# Mutating a minibinder against MgsR

The target is the regulatory protein MgsR, or possibly one domain of it.

Target sequence: MSYIFLQYPKCSTCKKAQNWLNWNKVSYESRHIVDETPSIDELTTWIEKSGLPVEKFFNSNGIVYKNMGLKDKLPEMSKEEKIDLLSTNGMLIKRPIFVSDNLVLIGFKEADWKKILEL

Its binding site combines hydrophobic helical residues, including Ile63, Val64, Met68 and Met91, with polar loop residues such as Asn89 and Arg95. Glu80, Glu81 and Asp84 form an acidic patch. The starting design, a 72-residue minibinder, meets this surface with helices 1 and 3.

Starting sequence: GEESEEEREEYEVMIRQLERRVARVKSKRDRRRLERYLREVKRLRGSKRGRKIFEKAFFFLFRVRRRERRQQ

Here is the predicted structure of the unmutated complex.
């Protein structure tokens, strides 16, 4: 099973998730969510796999989200436009993301990650 | 505080990303307008007015880039 861990290294939640993964000896490839921002195709696939609404993929607590007034703008946008917007700037994307062929985990919640990864 | 420092770093990343994307705008008129927004965003860094100008620039760029992609 090949896992990719998308992170922003200076994010405290990402640091917590990475330490947790390493403690549990989970193997993964690390990917910088800003320098290697997910493509429209990747986001489309991950959102569908997750079963979550596209809004869950936005970093709604971030200064970027707030500065762009996205709370008021997202309801006016199509799903396609939202995915396009996410692909323009990795700082808009909720992090960390942990993905494989069979799963998508978004945002670090230790209990959820433990259960889904069977740890 | 810690949240304030992390917020400043996120904002600086955003400005750099905006600069990179503006440089790729094909329309000279649109690019000039966005460059004026960028200068104001940098000058007003950290202020309420700077954040509003950033918002306008970001969405203007978003719509310009979508238009340009459809024309290709």
């Amino acid at each position: 099973m090949s896992y990719i861990f998308l992170q922003y290294p200076k994010c405290s939640t990402c640091k917590k998730a990475q330490n947790w993964l390493n403690w549990n000896k989970v193997s993964y490839e690390s990917r910088h969510i800003v320098d290697e921002t997910p493509s429209i195709d990747e986001l489309t696939t991950w959102i569908e796999k997750s079963g979550l609404p596209v809004e869950k993929f936005f970093n709604s607590n971030g200064i970027v989200y707030k500065n762009m007034g996205l709370k008021d703008k997202l309801p006016e946008m199509s799903k396609e436009e939202k995915i396009d917007l996410l692909s323009t700037n990795g700082m808009l994307i909720k992090r960390p993301i942990f993905v494989s062929d069979n799963l998508v985990l978004i945002g670090f919640k230790e209990a959820d990650w433990k259960k889904i990864l069977e740890l | 505080g810690e949240e304030s420092e992390e917020e400043r770093e996120e904002y600086e990343v955003m400005i750099r990303q905006l600069e990179r994307r503006v440089a790729r705008v094909k329309s000279k008129r649109d690019r000039r307008r966005l460059e004026r927004y960028l200068r104001e965003v940098k000058r007003l860094r950290g202020s309420k007015r700077g954040r509003k100008i950033f918002e306008k620039a970001f969405f203007f760029l978003f719509r310009v880039r979508r238009r340009e992609r459809r024309q290709q």

All structures and outcomes here are a model's predictions, plausible but never measured. Each candidate is made from, and compared with, the current lead, which is initially the starting design. Mutations always refer to the binder.

## E9D+M14A

Problem: Does the E9D+M14A candidate show enhanced predicted affinity over the current lead?

Solution: Yes, enhanced. In helix 1, Asp9 keeps the salt bridge Glu9 made with target Lys10, and adds packing and a hydrogen bond with target Tyr8. Met14 lay against target Val64 and Asn89; Ala14 instead touches Met91 and hydrogen-bonds to Asn89 through its backbone. Binder Gln17 gains hydrogen bonds to target Val34 and Thr37. Shorter side chains may let the helix settle closer, though neither mutation can be credited alone. Both carry forward into the new lead.

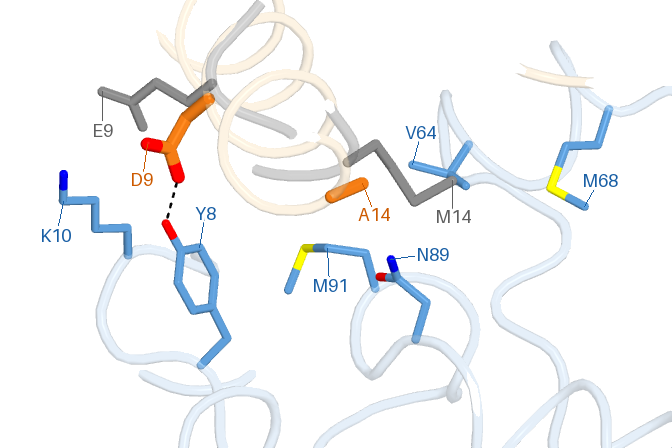
E9D and M14A near target Tyr8, Lys10, Asn89 and Met91, with old side chains gray, new ones orange and target residues blue. The close-ups each come from a single predicted structure, whose polar contacts are dashed; the text follows the consensus of the predictions, so the two can differ.

## R21V+R66K

Problem: Is R21V+R66K predicted to improve on the current lead?

Solution: No, it is a step backward. Arg21 in helix 1 hydrogen-bonds to the backbone of target Ser87 and Thr88, whereas valine only grazes Thr88. In helix 3, Lys66 trades arginine's salt bridges with target Glu80 and Asp84 for one with Glu81. Either loss could matter, and the lead stands.

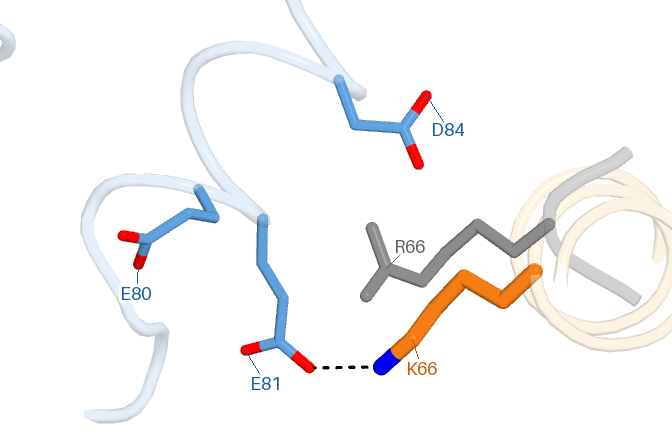
R66K beside target Glu80, Glu81 and Asp84.

## F54M

Problem: Is it true that F54M would leave predicted binding unaffected?

Solution: No, it would drop sharply. Phe54 in helix 3 rests on target Met68, while methionine finds no lasting contact. Helix 1 contacts also shift, with binder Glu7 and Glu10 losing their hold on target Ile63. The rigid ring may help position both helices.

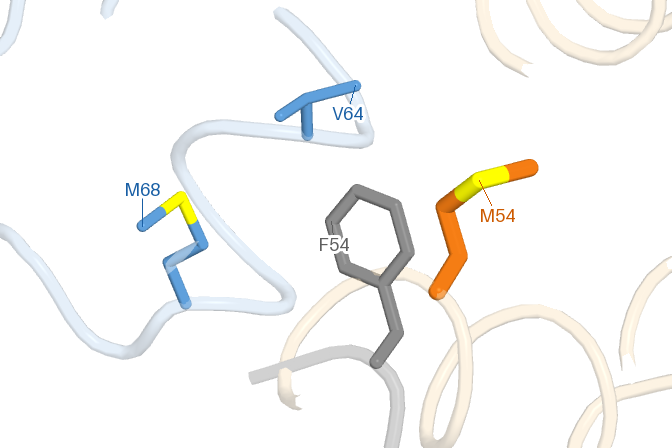
F54M near target Val64 and Met68.

## A14G

Problem: Is A14G worth making?

Solution: Probably not; binding is predicted to fall steeply. Gly14 loses alanine's backbone hydrogen bond to target Asn89 and only brushes Met91. Removing the methyl group probably sacrifices a snug fit, and glycine's flexibility may also loosen helix 1.

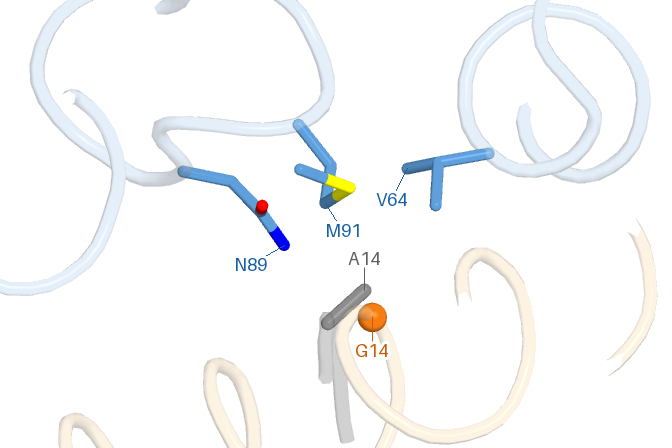
A14G near target Val64, Asn89 and Met91.

## F54L+R66S

Problem: Does F54L+R66S show enhanced predicted affinity over the current lead?

Solution: No, it is greatly diminished. Leucine, although hydrophobic, fails to keep Phe54's contact with target Met68. Serine, short and uncharged, gives up Arg66's salt bridges with target Glu80 and Asp84. The result echoes F54M, but the two losses cannot be separated here.

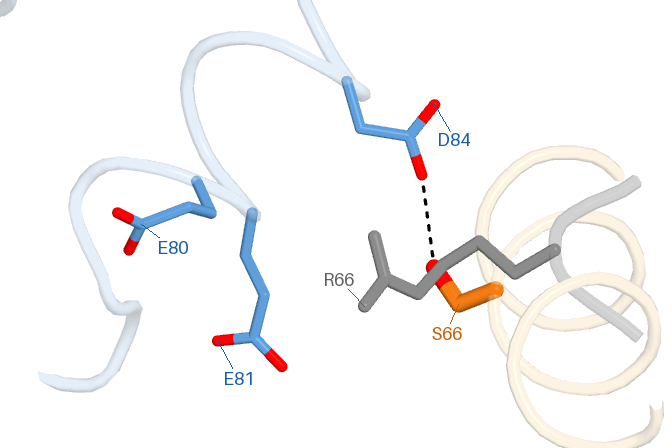
R66S beside target Glu80, Glu81 and Asp84.

## E7F+F54M

Problem: Would E7F+F54M be an improvement on the current lead in the model?

Solution: No, it would be a long step backward. Phe7 in helix 1 leans on target Ile63, as glutamate already does, while Met54 again loses the contact with target Met68. F54M alone is enough for a large predicted drop, and the ring at position 7 does not rescue it.

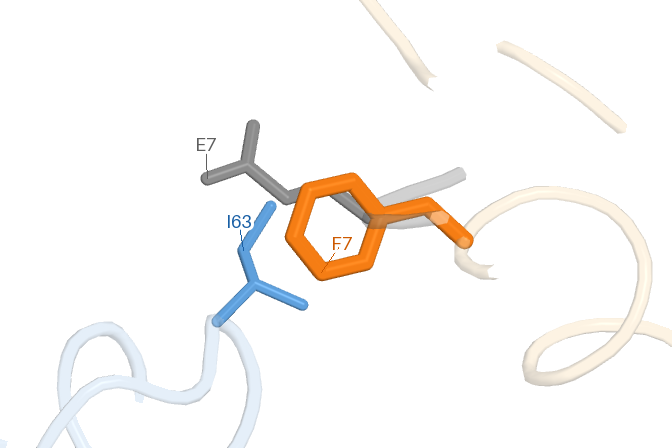
E7F beside target Ile63.

## F58M

Problem: Is it true that F58M would leave predicted binding unchanged?

Solution: No, it would rise. Phe58 in helix 3 touches target Met68, Leu85, Thr88, Asn89 and Leu92; methionine keeps only Met68 and Asn89. The shrinking set of contacts does not explain the gain, though a flexible side chain may fit with less strain. This candidate becomes the current lead, carrying E9D+M14A+F58M.

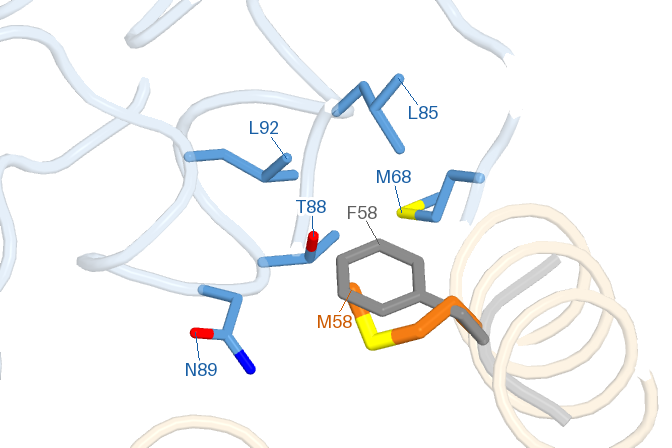
F58M among target Met68, Leu85, Thr88, Asn89 and Leu92.

## F54L

Problem: Is F54L worth trying on the current lead?

Solution: Probably not; a large fall in binding is predicted. In this lead Phe54 sits against target Val64. Leucine makes no persistent contact, and binder Arg51 loses its packing on target Asn67. Binder Met58 now reaches Val64 but apparently cannot compensate. Hydrophobicity alone seems insufficient at position 54.

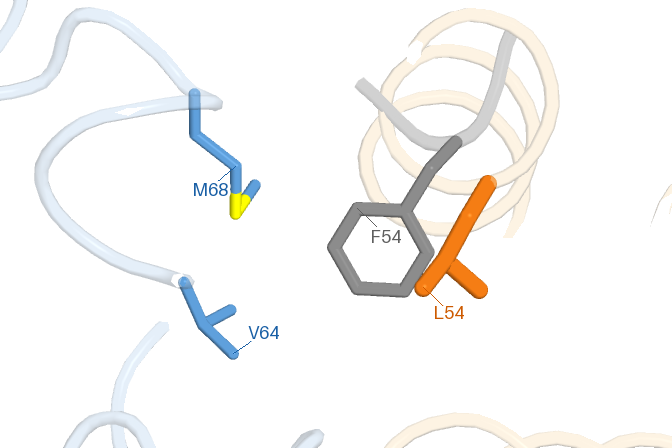
F54L near target Val64 and Met68.

## E55A

Problem: Does the E55A candidate show higher predicted affinity than the current lead?

Solution: No, it is comparable. Glu55 in helix 3 touches target Met68 and forms a salt bridge with Lys73. Alanine keeps only the Met68 contact. The bridge may be worth little because water also satisfies these charges. The lead retains Glu55.

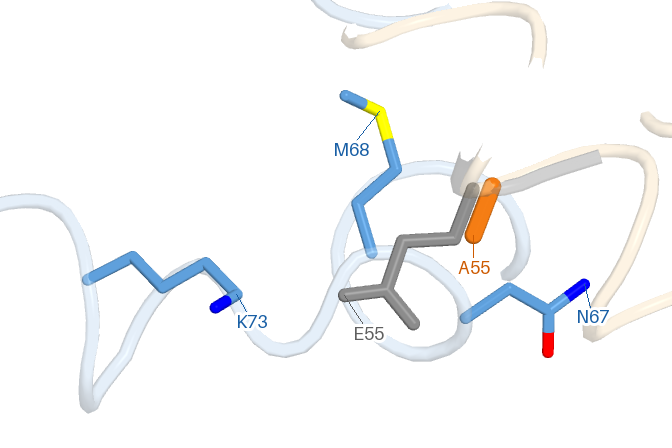
E55A near target Asn67, Met68 and Lys73.

## A14N+E55Y

Problem: Is A14N+E55Y expected to improve on the current lead?

Solution: No, it is a major step backward. Asn14 still touches target Met91 and hydrogen-bonds to Asn89. Tyr55 leaves target Met68 and Lys73 for Val64 and Asn67, hydrogen-bonding to the latter, while binder Phe54 and Arg51 lose their contacts with those same residues. Tyrosine may displace its neighbors, or asparagine may crowd position 14; the pair leaves this unresolved.

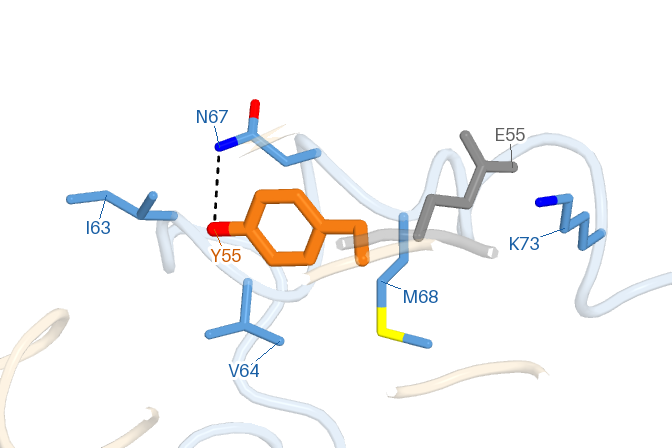
E55Y near target Val64, Asn67, Met68 and Lys73.

## R21Y+F54Q

Problem: Is it true that R21Y+F54Q would have no effect on modelled binding?

Solution: No, it would drop. Tyr21 keeps arginine's hydrogen bond to the backbone of target Ser87 and packs against Thr88 instead of bonding to it. Polar Gln54 loses the Val64 contact on the target, and binder Ala14 lets go of target Asn89 and Met91. Earlier results make position 54 the likelier cause.

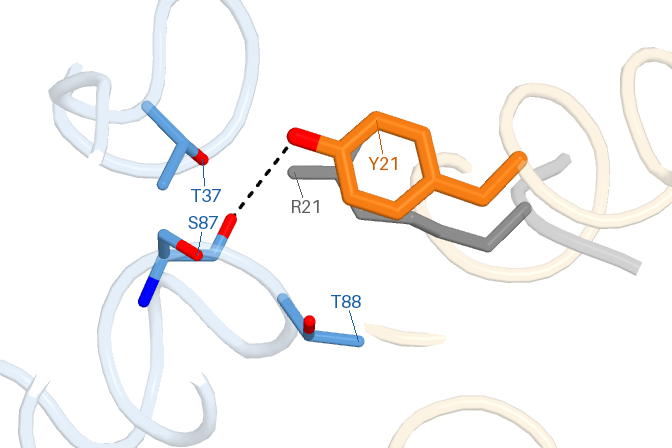
R21Y near target Thr37, Ser87 and Thr88.

## E10S

Problem: Is E10S a worthwhile change?

Solution: Probably not; binding is predicted to fall. Glu10 in helix 1 hydrogen-bonds to the backbone of target Ile63, lies against Met91 and forms a salt bridge with Arg95. Serine only skims these residues, suggesting that reach, charge or both matter here.

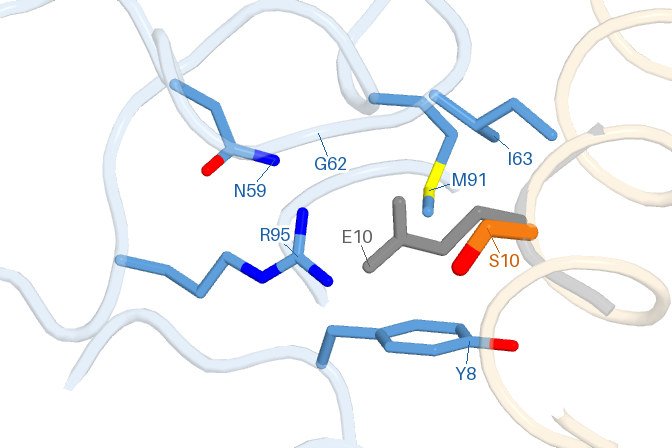
E10S near target Ile63, Met91 and Arg95.

## E10K

Problem: Does E10K give enhanced predicted affinity over the current lead?

Solution: No, it is diminished. Lysine reaches target Tyr8 and Met91, but loses the Ile63 hydrogen bond and brings a positive charge close to Arg95. Binder Asp9 also loses its bonds to target Tyr8 and Lys10. Alongside E10S, this suggests that length alone cannot replace glutamate's acidic tip.

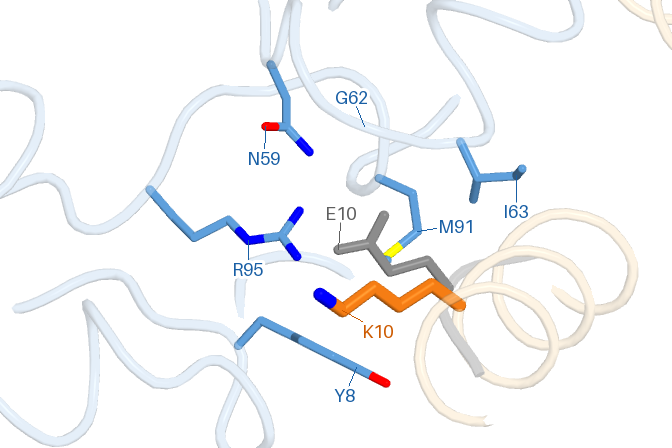
E10K near target Tyr8, Ile63, Met91 and Arg95.

## R49E+F59M

Problem: Is R49E+F59M predicted to be an improvement on the current lead?

Solution: No, it is roughly equal. Position 49 in helix 3 makes no sustained target contact with either charge. Farther along, Phe59 touches target Met68, Leu70 and Lys73, while methionine keeps only Lys73. That extra packing appears dispensable, at least in this pairing. Neither mutation is kept.

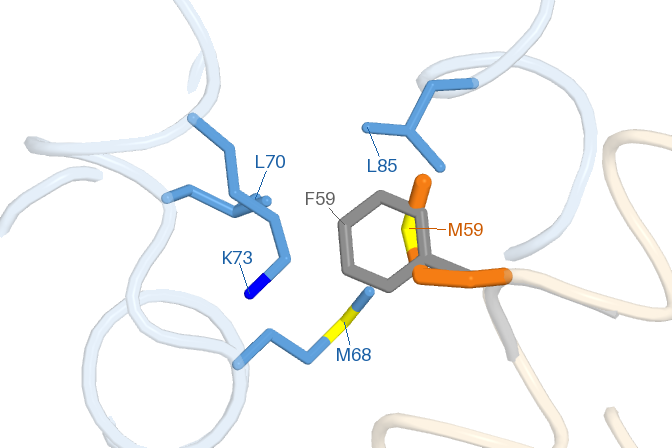
F59M near target Met68, Leu70 and Lys73.

## R21Y

Problem: Is it true that R21Y alone would leave predicted binding unaffected?

Solution: Yes, essentially unaffected. Tyrosine gives up Arg21's hydrogen bonds to the backbone of target Ser87 and Thr88 but lies against Thr88, which may compensate. This points further to F54Q as the source of the loss in R21Y+F54Q. The lead keeps Arg21.

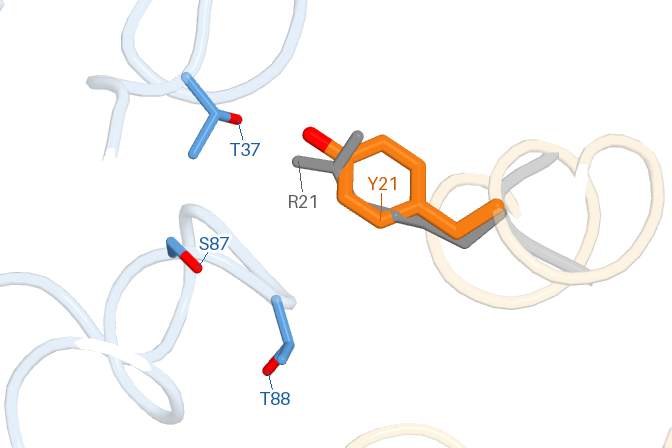
R21Y beside target Thr37, Ser87 and Thr88.

## E55S

Problem: Is E55S worth making?

Solution: Not for binding; no change is expected. Like alanine, serine stays in touch with target Met68 and gives up the salt bridge to Lys73. A small side chain, polar or not, seems sufficient here.

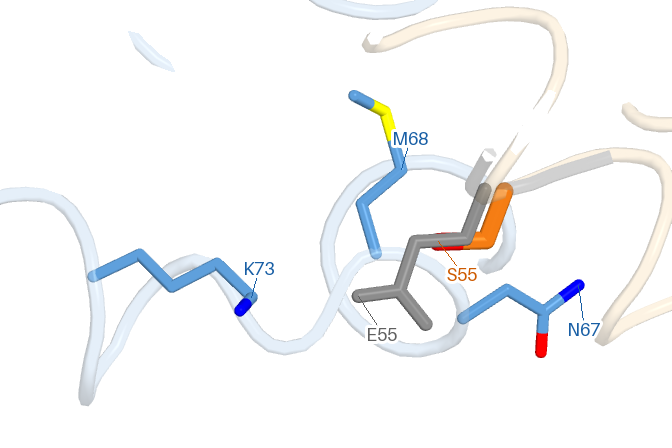
E55S near target Asn67, Met68 and Lys73.

## Q17F

Problem: Does the Q17F candidate show enhanced predicted affinity over the current lead?

Solution: No, it is markedly diminished. Gln17 in helix 1 hydrogen-bonds to target Thr37 and the backbone of Val34 and Gly90. Phenylalanine packs against all of these, plus Thr88 and Asn89, but its ring cannot replace the bonds. It probably covers polar groups while leaving them without partners.

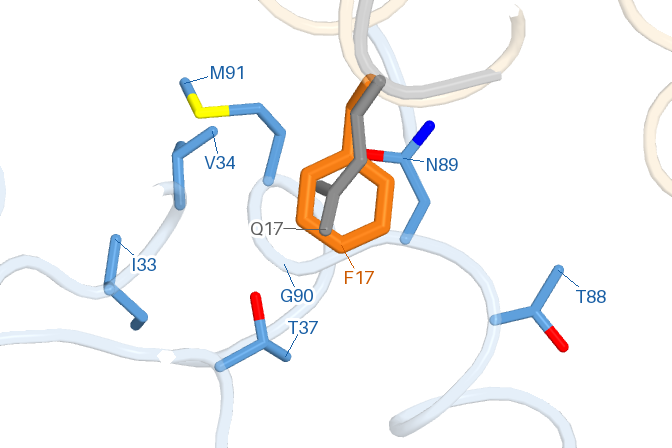
Q17F among target Val34, Thr37, Thr88, Asn89 and Gly90.

## R51E+E55A

Problem: Does the model place R51E+E55A ahead of the current lead?

Solution: No, they are about level. Position 51 in helix 3 touches target Asn67 as either arginine or glutamate, so its charge seems unimportant. Ala55 again keeps target Met68 without the Lys73 bridge. Binder Arg66 loses its salt bridge to target Glu80 at no evident cost.

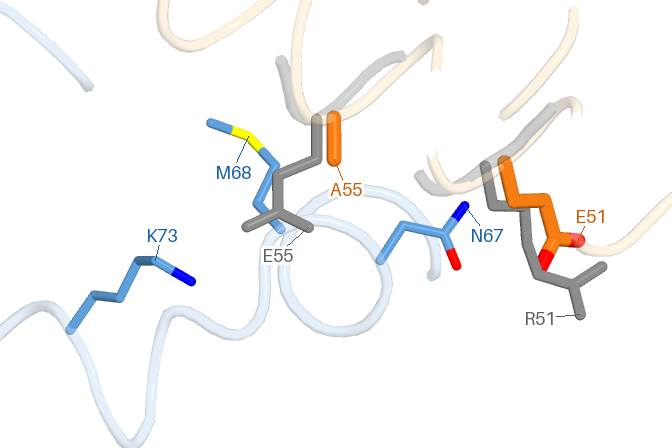
R51E and E55A near target Asn67, Met68 and Lys73.

## S27N+E55A

Problem: Is it true that S27N+E55A would leave predicted binding as it is?

Solution: Yes, essentially so. Position 27 lies in a binder loop and has no regular contact with the target as serine or asparagine. Ala55 once more touches target Met68 and drops the Lys73 bridge. Neither mutation is carried forward.

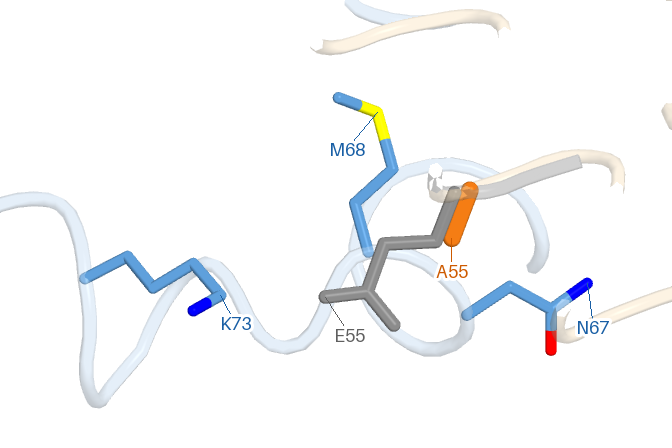
E55A beside target Asn67, Met68 and Lys73.

## The best design: E9D+M14A+F58M

The best candidate carries E9D+M14A+F58M. It is predicted to bind far better than the starting design, and its interface is modelled with confidence.

Final sequence: GEESEEERDEYEVAIRQLERRVARVKSKRDRRRLERYLREVKRLRGSKRGRKIFEKAMFFLFRVRRRERRQQ

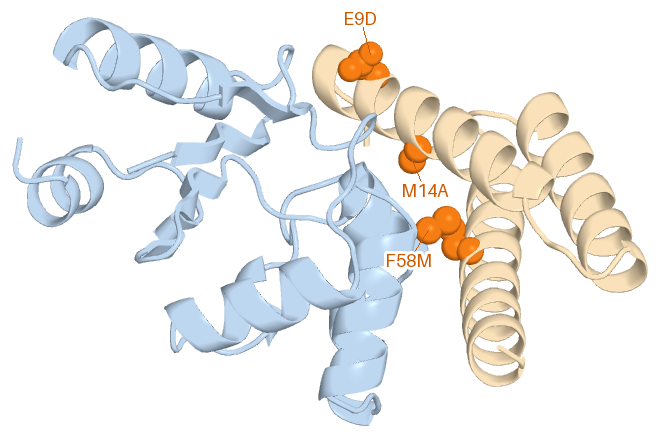
The whole final complex, with the target pale blue, the binder pale orange and the side chains that differ from the start as orange spheres.

## What MgsR wants from a binder

In helix 1, the predictions favor polar groups matched to target partners: Glu10 facing Arg95 and the Ile63 backbone, and Gln17 bonding to Val34, Thr37 and Gly90. They also favor Ala14 against target Asn89 and Met91, together with Asp9 beside target Tyr8 and Lys10, though those two arrive as a pair.

In helix 3, they favor Phe54 on the target's Val64 and Met68 patch, since every candidate replacing it fares worse, and methionine over phenylalanine at position 58. Arg66 is prudent to keep opposite the acidic patch, although it is never changed alone.

The predictions argue against serine or lysine at binder position 10, glycine at 14, phenylalanine at 17 and the A14N+E55Y combination. They tolerate tyrosine at 21, alanine or serine at 55, and the paired changes tried at 27, 49, 51 and 59. Throughout, a side chain's shape and hydrogen-bonding partners are a better guide to predicted binding than how much of the target it touches.